Notes on a Designed Binder for Peroxynitrite Isomerase

One arginine gives this site its character. It projects from a strand of the target, a positive, hydrogen-bonding side chain with two phenylalanines close by, so a binder residue that meets it has to suit both charge and aromatic surface. The target is peroxynitrite isomerase from Actinomycetes, and the binder is a helical miniprotein of 88 residues. Every structure and every outcome in these notes is computed; none has been measured.

Target sequence: MSEADSPDSVTNPTPDTTDLRTGEPLNDRLLAVLPLVGRWRGAGHGVVPSTGVEFQYGQEVTFAHDGRPFLVYQSRSWLQDINNEVIRQAQRETGFWRCGPGEDDIEALITTIVGVSLLHTGRAGDLHWELESVSSQSTPTAERVGGERRFYALRGEDLFYATELAPIDPATGLPGEFSPHLNASLQRI
Starting binder sequence: MSKEEEIVEIAKEKLKEYLEEVEEEGEFSEEVVEQMLPVMIFILKLLEFIFYGDLELVKLYHKLYGKLFFRRNRKKILKKYKKIRKKQ

Predicted structure:
């Protein structure tokens, strides 16, 4: 046991931060996802895959860190009307983004309040980050998900994203076709 | 195929052409950038019109956007980060 592990040398955990300017330095393994670090807020549009019903939502997303080699990801959304007035709370999801094995490879573990956990892998590019699920697990009361794709990009100062979902085909029990699900434009706050 | 679908497919092909060009040449000339910018402005407006529903078009647009505005750049990311930290 090193001295760093003794009770007297470690009294408070390092807090999460979204501020790259001060505090704990970002881990060198996270360079590919560094531009995502922050707090983001804006609006999006969604399509319920099973019905085709369209809806609008507001959202806050955070990518935080504590100096270790992962990001803490959180998202909270709420339904909005055409005047951007809040109708009701909608979704939450949380998880961890990691980088590896290569410099630009991404892994993401994301769990949602609707009872679904997803393991994604992906790649960082020039101002964009692509993810695709490699597995999905649902609780007994949750709908099954065949797969998810996520695309994130910076455009100017704004964070944009778009997603697709695939259902489970009831005839085969295998993933069906991907279709559009969500898109949003978020500003750093 | 509707007119909207035809326009989207034309946009995808044009973006693929630009992306292939940069892979072959390694950089964009000033002349090519001047040609690309109006096309990218048009495609961005097209994306907003169709509510970002075509993920392939979205990806092609933003991949080209990244190569125009941020190309080359773990070194640039690191340099920008070091500048941010030194200001404290």
């Amino acid at each position: 046991m090193s001295e760093a592990d003794s009770p007297d040398s470690v009294t408070n955990p390092t807090p999460d931060t979204t501020d790259l300017r001060t505090g704990e330095p970002l881990n060198d393994r996270l360079l590919a996802v560094l531009p995502l670090v922050g707090r983001w807020r804006g609006a999006g549009h969604g399509v319920v895959p099973s019905t085709g019903v369209e809806f609008q939502y507001g959202q806050e997303v955070t990518f935080a860190h504590d100096g270790r080699p992962f990001l803490v990801y959180q998202s909270r959304s709420w339904l909005q009307d055409i005047n951007n007035e809040v109708i009701r709370q909608a979704q939450r999801e949380t998880g961890f983004w990691r980088c590896g094995p290569g410099e630009d490879d991404i892994e993401a573990l994301i769990t949602t309040i609707v009872g679904v956990s997803l393991l994604h892998t992906g790649r960082a590019g020039d101002l964009h980050w692509e993810l695709e699920s490699v597995s999905s697990q649902s609780t007994p009361t949750a709908e099954r998900v065949g797969g998810e794709r996520r695309f994130y990009a910076l455009r100017g100062e704004d964070l944009f994203y778009a997603t697709e979902l695939a259902p489970i085909d009831p005839a085969t029990g295998l993933p069906g076709e991907f279709s559009p699900h969500l898109n949003a434009s978020l500003q750093r706050i | 195929m509707s007119k909207e679908e035809e326009i989207v497919e034309i946009a995808k092909e044009k973006l693929k052409e630009y992306l292939e060009e940069v892979e072959e040449e390694g950089e964009f000339s000033e002349e090519v950038v001047e040609q690309m910018l109006p096309v990218m402005i048009f495609i961005l407006k097209l994306l907003e019109f169709i509510f970002y529903g075509d993920l392939e078009l979205v990806k092609l647009y933003h991949k080209l956007y990244g190569k125009l505005f941020f190309r080359r750049n773990r070194k640039k990311i690191l340099k920008k980060y070091k500048k941010i930290r030194k200001k404290q």

The arginine is the target's Arg155, and its neighbors are Phe151 and Phe160. In the starting model, four binder residues meet Arg155: Leu44, Tyr52, His62 and Tyr65. Nearby, the binder's Lys59 and Lys63 pair with the target's Glu130. At the far end, binder helix 4 lies along the target's Leu20 to Leu34 stretch, using Ile77, Tyr81, Ile84 and Arg85. Each variant below is compared with the reference, meaning the leading design at that point.

1. The first variant carries L55I + H62I, both in binder helix 3. Benchmarked against the reference, it is predicted to rank far lower for binding, so the reference is unchanged. In the reference, Leu55 rests against the target's Ala162 and Glu164, while His62 touches Phe151, Ala153 and Phe160 and hydrogen-bonds to Arg155. The variant's placement on the target is too uncertain to compare contacts. Isoleucine is greasy and cannot hydrogen-bond through its side chain, which probably costs something beside Arg155, but the two substitutions are not separated here.

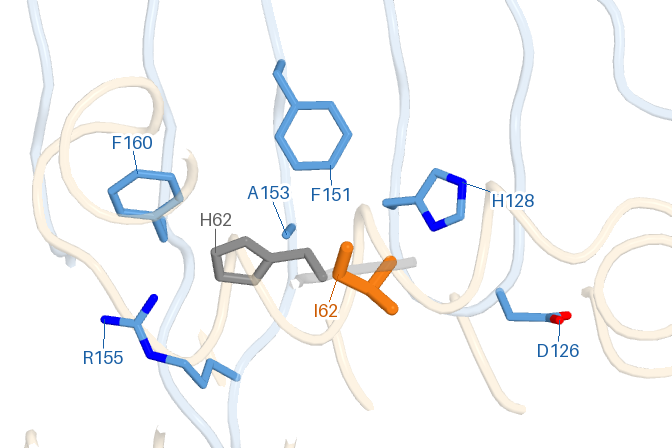
Close-up of H62I laid onto the earlier design's pose, old side chain gray, new one orange, and target residues including Phe151, Arg155 and Phe160 blue. Each close-up shows one of several predicted models, with close polar atoms joined by dashes; a bond that most other predictions lack is treated as absent in the text.

2. The next variant carries F51W + K59V, one in a binder loop and one in helix 3. The predicted outcome for binding is an improvement, and both substitutions enter the reference. Phe51 offered only a backbone hydrogen bond to the target's Asn183; Trp51 keeps that bond and also lies against His45. Lys59 had a salt bridge to Glu130 and contact with Phe151; Val59 keeps only the Phe151 contact. Elsewhere His62 now rests on Arg155, and Leu44 no longer does. A plausible reading is that added nonpolar surface outweighs one lost charge pair, with Lys63 still available to Glu130. Which substitution matters more is unknown.

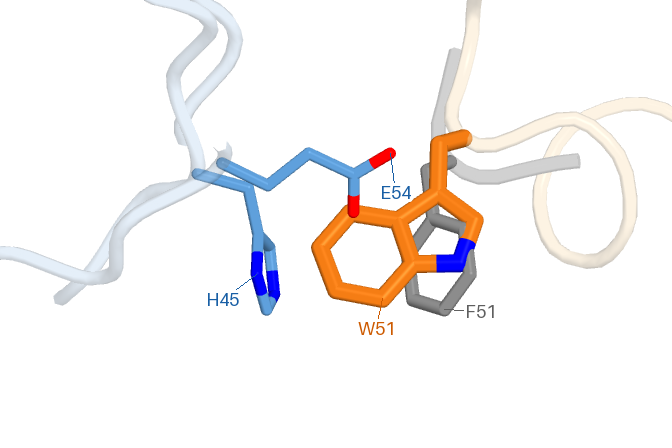
Close-up of F51W with the target's His45 and Glu54.

3. In binder helix 4, the substitution is I77V. Of the two, neither the reference nor the variant is predicted to be the better binder, and the reference stays as it was. Ile77 sits against the target's Leu34, and so does Val77. Valine is slightly smaller but equally nonpolar, which likely explains why so little changes.

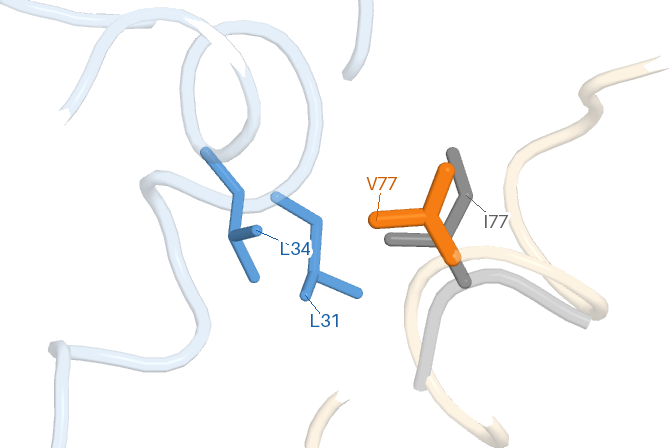
Close-up of I77V with the target's Leu31 and Leu34.

4. The same position is changed again, this time to I77L. Benchmarked against the reference, the variant is predicted to rank about equally for binding, and the reference is kept. Leu77 touches the target's Pro35 instead of Leu34. Both are nonpolar neighbors, so one greasy contact appears to stand in for another.

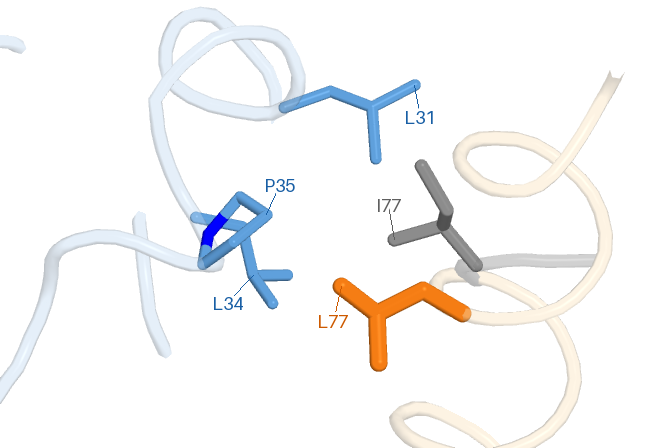
Close-up of I77L with the target's Leu31, Leu34 and Pro35.

5. This variant carries L44M + Y61F, in binder helices 2 and 3. The predicted outcome for binding is a large decline, and the reference is unchanged. Neither position had much to lose directly: Leu44 only grazes the target's Arg155, and Tyr61 has no lasting contact. Met44 then reaches nothing consistently, while Phe61 just brushes Arg155. The larger differences lie elsewhere. Tyr52 loses its hydrogen bond to Arg155 and its contact with Phe160, and Leu55 leaves Arg149, although Trp51 gains contact with Asn183. The contacts show what is lost but not why these substitutions cause it.

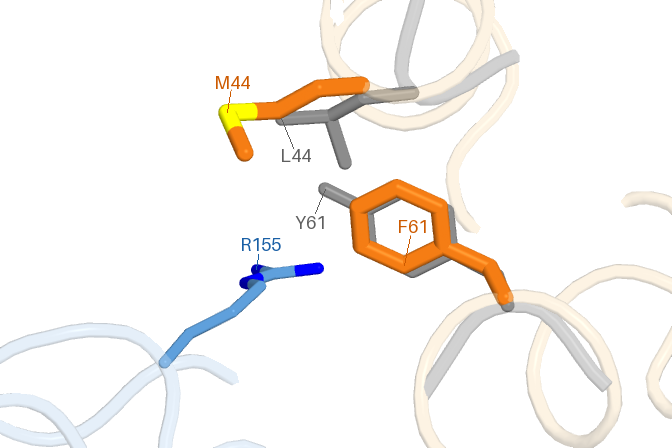
Close-up of Y61F and L44M with the target's Arg155.

6. In binder helix 4, the substitution is R74Y. Of the two, neither is predicted to be clearly the better binder, so Arg74 remains in the reference. Arg74 rests on the target's Leu31 and forms a salt bridge with Asp104. Tyr74 gives up that charge pair but hydrogen-bonds to Asp104 and spreads over Leu31, Ala32, Glu103 and Asp104. Tyr52 also gains contact with Arg155. Tyrosine's broad, polar ring may roughly repay the lost charge.

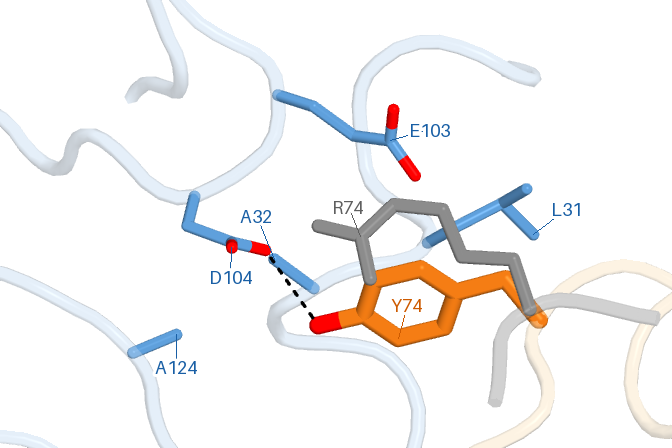
Close-up of R74Y with the target's Leu31, Ala32, Glu103, Asp104 and Ala124.

7. Next come H62A + Y81L, in binder helices 3 and 4. Benchmarked against the reference, this variant is predicted to rank far lower for binding, and the reference stands. His62 touches the target's Phe151, Ala153, Arg155 and Phe160. Tyr81 rests on Leu20 and Leu34, and its side chain hydrogen-bonds to the backbone of Leu26. The variant has no reliable modelled placement, so its new contacts cannot be read. Alanine is small and leucine cannot make Tyr81's hydrogen bond; either loss could contribute, and the pair leaves them unseparated.

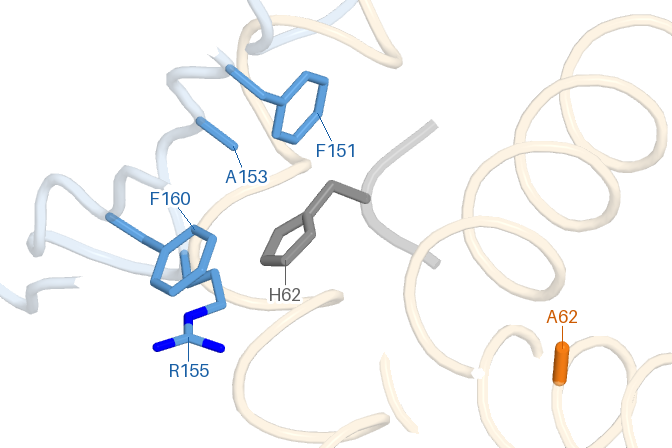
Close-up of H62A laid onto the earlier design's pose, with the target's Phe151, Ala153, Arg155 and Phe160.

8. In the binder loop before helix 3, a single substitution is made: Y52L. The predicted outcome for binding is a large decline, and Tyr52 is retained. Tyr52 hydrogen-bonds to the target's Arg155 and lies against Phe160 and Asn183. Leu52 settles instead against Gly46, Val47 and Leu182, while Leu44 picks up contact with Arg155. Leucine finds nonpolar company, but it has neither the aromatic ring nor the hydroxyl, which probably matters here.

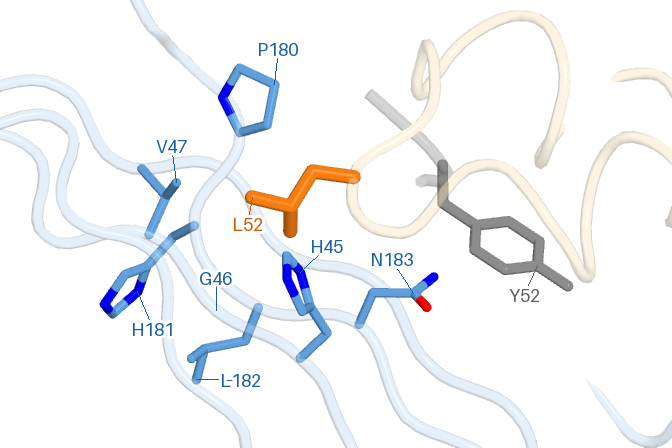
Close-up of Y52L with the target's Gly46, Val47, Leu182 and Asn183 among the residues drawn.

9. This variant carries K67R + R74H, in binder helices 3 and 4. Of the two, the reference is predicted to be much the better binder, and it carries on unchanged. Lys67 lightly meets the target's Asp126; Arg67 has no dependable contact. His74 keeps contact with Leu31, adds Glu103, and hydrogen-bonds to Asp104 in place of Arg74's salt bridge. The whole pose shifts. Trp51 loses its backbone bond to Asn183, and Tyr52 loses Arg155 and Phe160, while Leu44 gains Arg155 and Leu55 gains Pro180 and Asn183. The local contacts do not explain the shift, especially since tyrosine at 74 was tolerated.

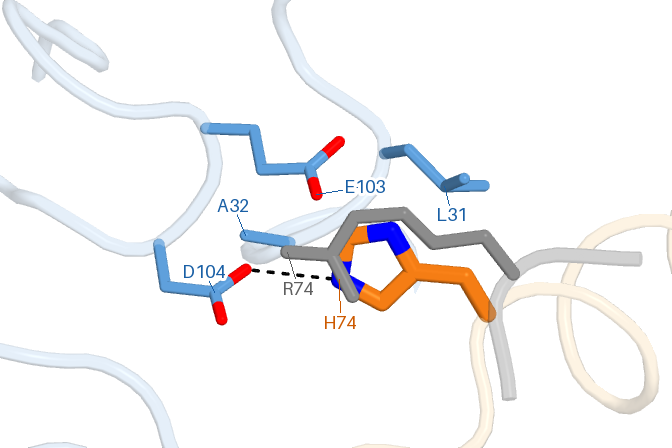
Close-up of R74H with the target's Leu31, Ala32, Glu103 and Asp104.

10. Here the substitutions are Y65R + I77A, in binder helices 3 and 4. Benchmarked against the reference, the variant is predicted to rank far lower for binding, so neither is adopted. Tyr65 rests on the target's Arg155 and hydrogen-bonds to the backbone of Gly156; Arg65 only skims Asp126. Ala77 has slight contact with Leu34 and Pro35. Tyr52 also loses its contacts with Arg155 and Phe160, gaining Pro180, and His62 loses Arg155. A second positive charge near Arg155 is likely unwelcome, but the shortened side chain at 77 may share the blame.

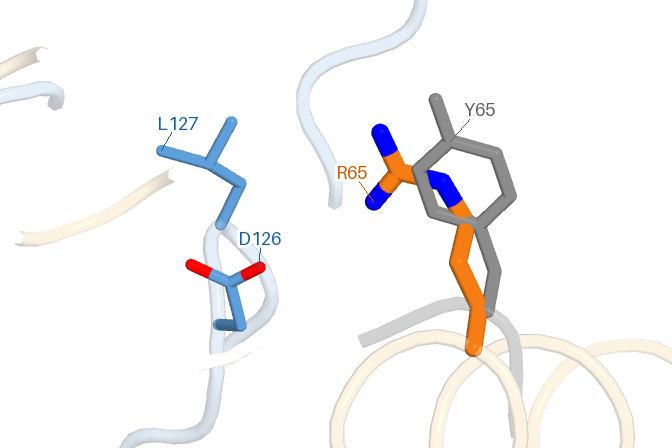
Close-up of Y65R, the old binder laid onto the new pose, with the target's Asp126 and Leu127.

11. At the start of binder helix 3, the substitution is L55W. The predicted outcome for binding is an improvement, and Trp55 joins the reference. Leu55 touches the target's Arg149, Ala162 and Glu164. Trp55 keeps all three and adds Arg150, Phe151 and Thr163. The salt bridge from Arg74 to Asp104 disappears from the model, yet the variant still comes out ahead. Tryptophan's large aromatic surface probably suits this mixed strand face, and as a single substitution it can take the credit.

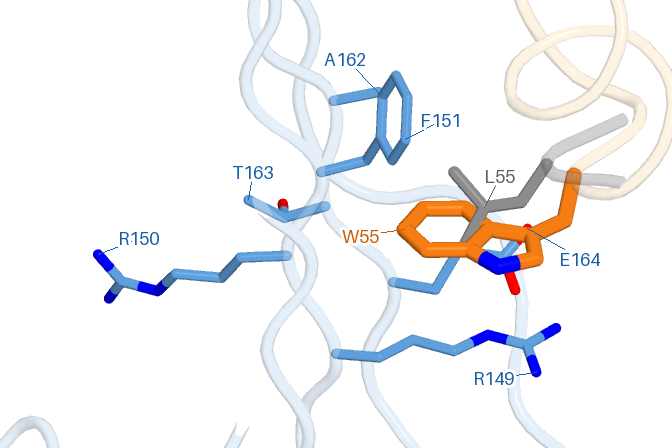
Close-up of L55W with the target's Arg149, Arg150, Phe151, Ala162, Thr163 and Glu164.

12. This variant carries W51V + G66A, in a binder loop and helix 3. Of the two, neither is predicted to be clearly the better binder, so Trp51 and Gly66 remain. Val51 still touches the target's His45 and keeps the backbone hydrogen bond to Asn183. Ala66 rests on Asp126, which Gly66 only skims. Arg74 regains its salt bridge to Asp104 and meets Ala32 but leaves Glu103, and His62 leaves Arg155. The contacts at 51 survive with a smaller nonpolar side chain, which may be why little changes, though an effect at 66 could be hiding one at 51.

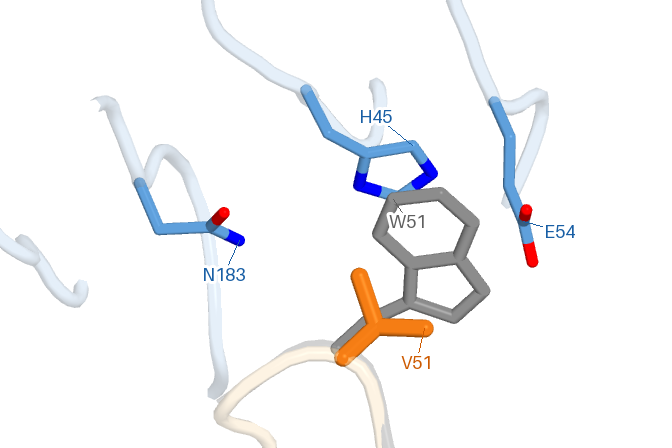
Close-up of W51V with the target's His45, Glu54 and Asn183.

13. Position 62 in binder helix 3 is now changed alone: H62E. The predicted outcome for binding is a large decline, and His62 stays. It touches the target's Phe151, Ala153, Arg155 and Phe160, whereas the variant cannot be placed with confidence. Glutamate's negative charge might seem a match for Arg155, but it is probably a poor neighbor for two phenylalanines, and it lacks histidine's aromatic ring.

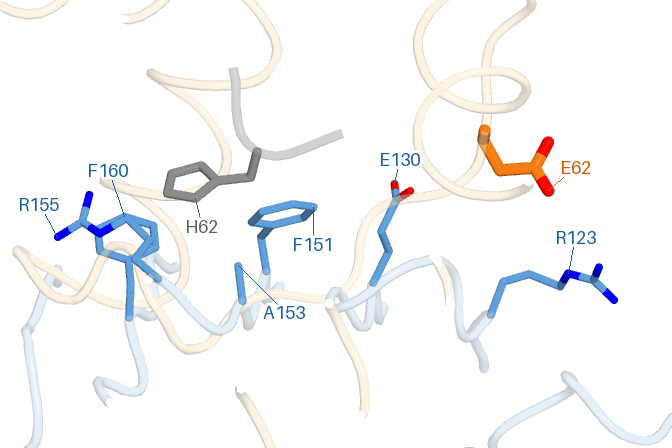
Close-up of H62E laid onto the earlier design's pose, with the target's Glu130, Phe151, Arg155 and Phe160 among the residues drawn.

14. Next come Y61Q + Y81I, in binder helices 3 and 4. Benchmarked against the reference, the variant is predicted to rank far lower for binding, and both tyrosines are kept. Tyr61 only grazes the target's Arg155, while Tyr81 covers Leu20 and Leu34 and hydrogen-bonds to the backbone of Leu26. The variant's pose is unreliable. Isoleucine cannot supply that hydrogen bond, a likely cost, but the change at 61 may contribute too.

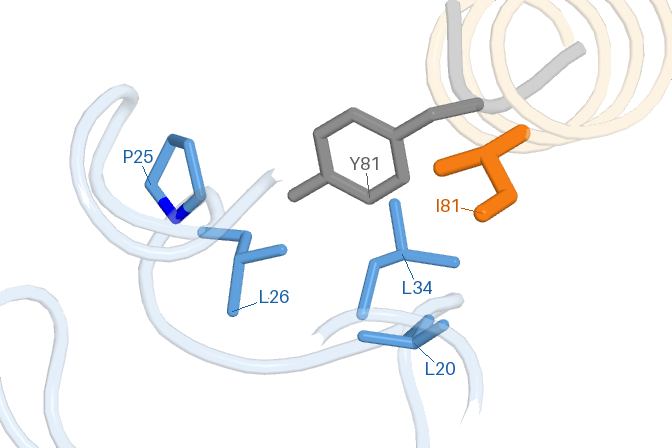
Close-up of Y81I with the target's Leu20, Pro25, Leu26 and Leu34.

15. This variant carries Y61H + R71I, in helix 3 and the loop that follows it in the binder. Of the two, the reference is predicted to be much the better binder, and it is left as it was. Tyr61 has only marginal contact with the target's Arg155, and Arg71 only marginal contact with Asp126. No trustworthy pose is available for the variant. Isoleucine removes a positive charge near an acidic residue, which may hurt, but such faint contacts do not account for so large a drop.

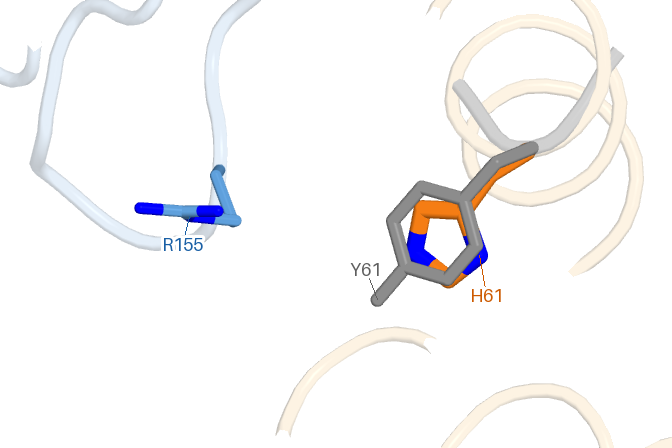
Close-up of Y61H with the target's Arg155.

The final design therefore carries F51W + K59V + L55W, and it is predicted to bind far better than the starting binder, with a confident modelled interface.

Final binder sequence: MSKEEEIVEIAKEKLKEYLEEVEEEGEFSEEVVEQMLPVMIFILKLLEFIWYGDWELVVLYHKLYGKLFFRRNRKKILKKYKKIRKKQ

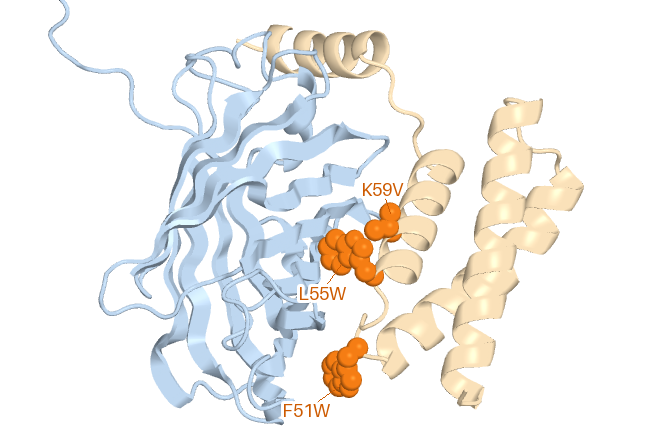
The whole final complex, target pale blue and binder pale orange, with the side chains that differ from the start as orange spheres.

What does this target want from a binder? Around the target's Arg155, Phe151 and Phe160, the predictions favor aromatic side chains that can also hydrogen-bond. Tyrosine at binder position 52 and histidine at 62 have the clearest support, since Y52L and H62E each fail alone in the predictions. Isoleucine and alanine at 62 point the same way, though each came with a partner. Position 55 favors a broad aromatic: tryptophan is predicted to improve on leucine by itself.

Tyrosine at 65 and 81 also looks worth keeping, because each side chain joins nonpolar or aromatic contact to a hydrogen bond with the target's backbone. That advice is less certain, as every change there was paired. Position 61 calls for similar caution: phenylalanine, glutamine and histidine all accompany large predicted declines, yet never alone, and the contacts offer little explanation.

Other positions are more forgiving. Position 77 accepts isoleucine, valine or leucine; alanine is doubtful, having been tried only beside Y65R. Position 74 accepts arginine or tyrosine facing the target's acidic Glu103 and Asp104. Position 51 seems to need only a nonpolar side chain, and valine at 59 is compatible with the gain made there, though its own share is unknown. Keeping positive charge at 63 and 67, opposite Glu130 and Asp126, is reasonable chemistry, but it was not cleanly tested.

Above all, the predictions advise against placing plain aliphatic or acidic side chains where the binder meets Arg155 and its phenylalanines, and against disturbing several helix 3 positions at once.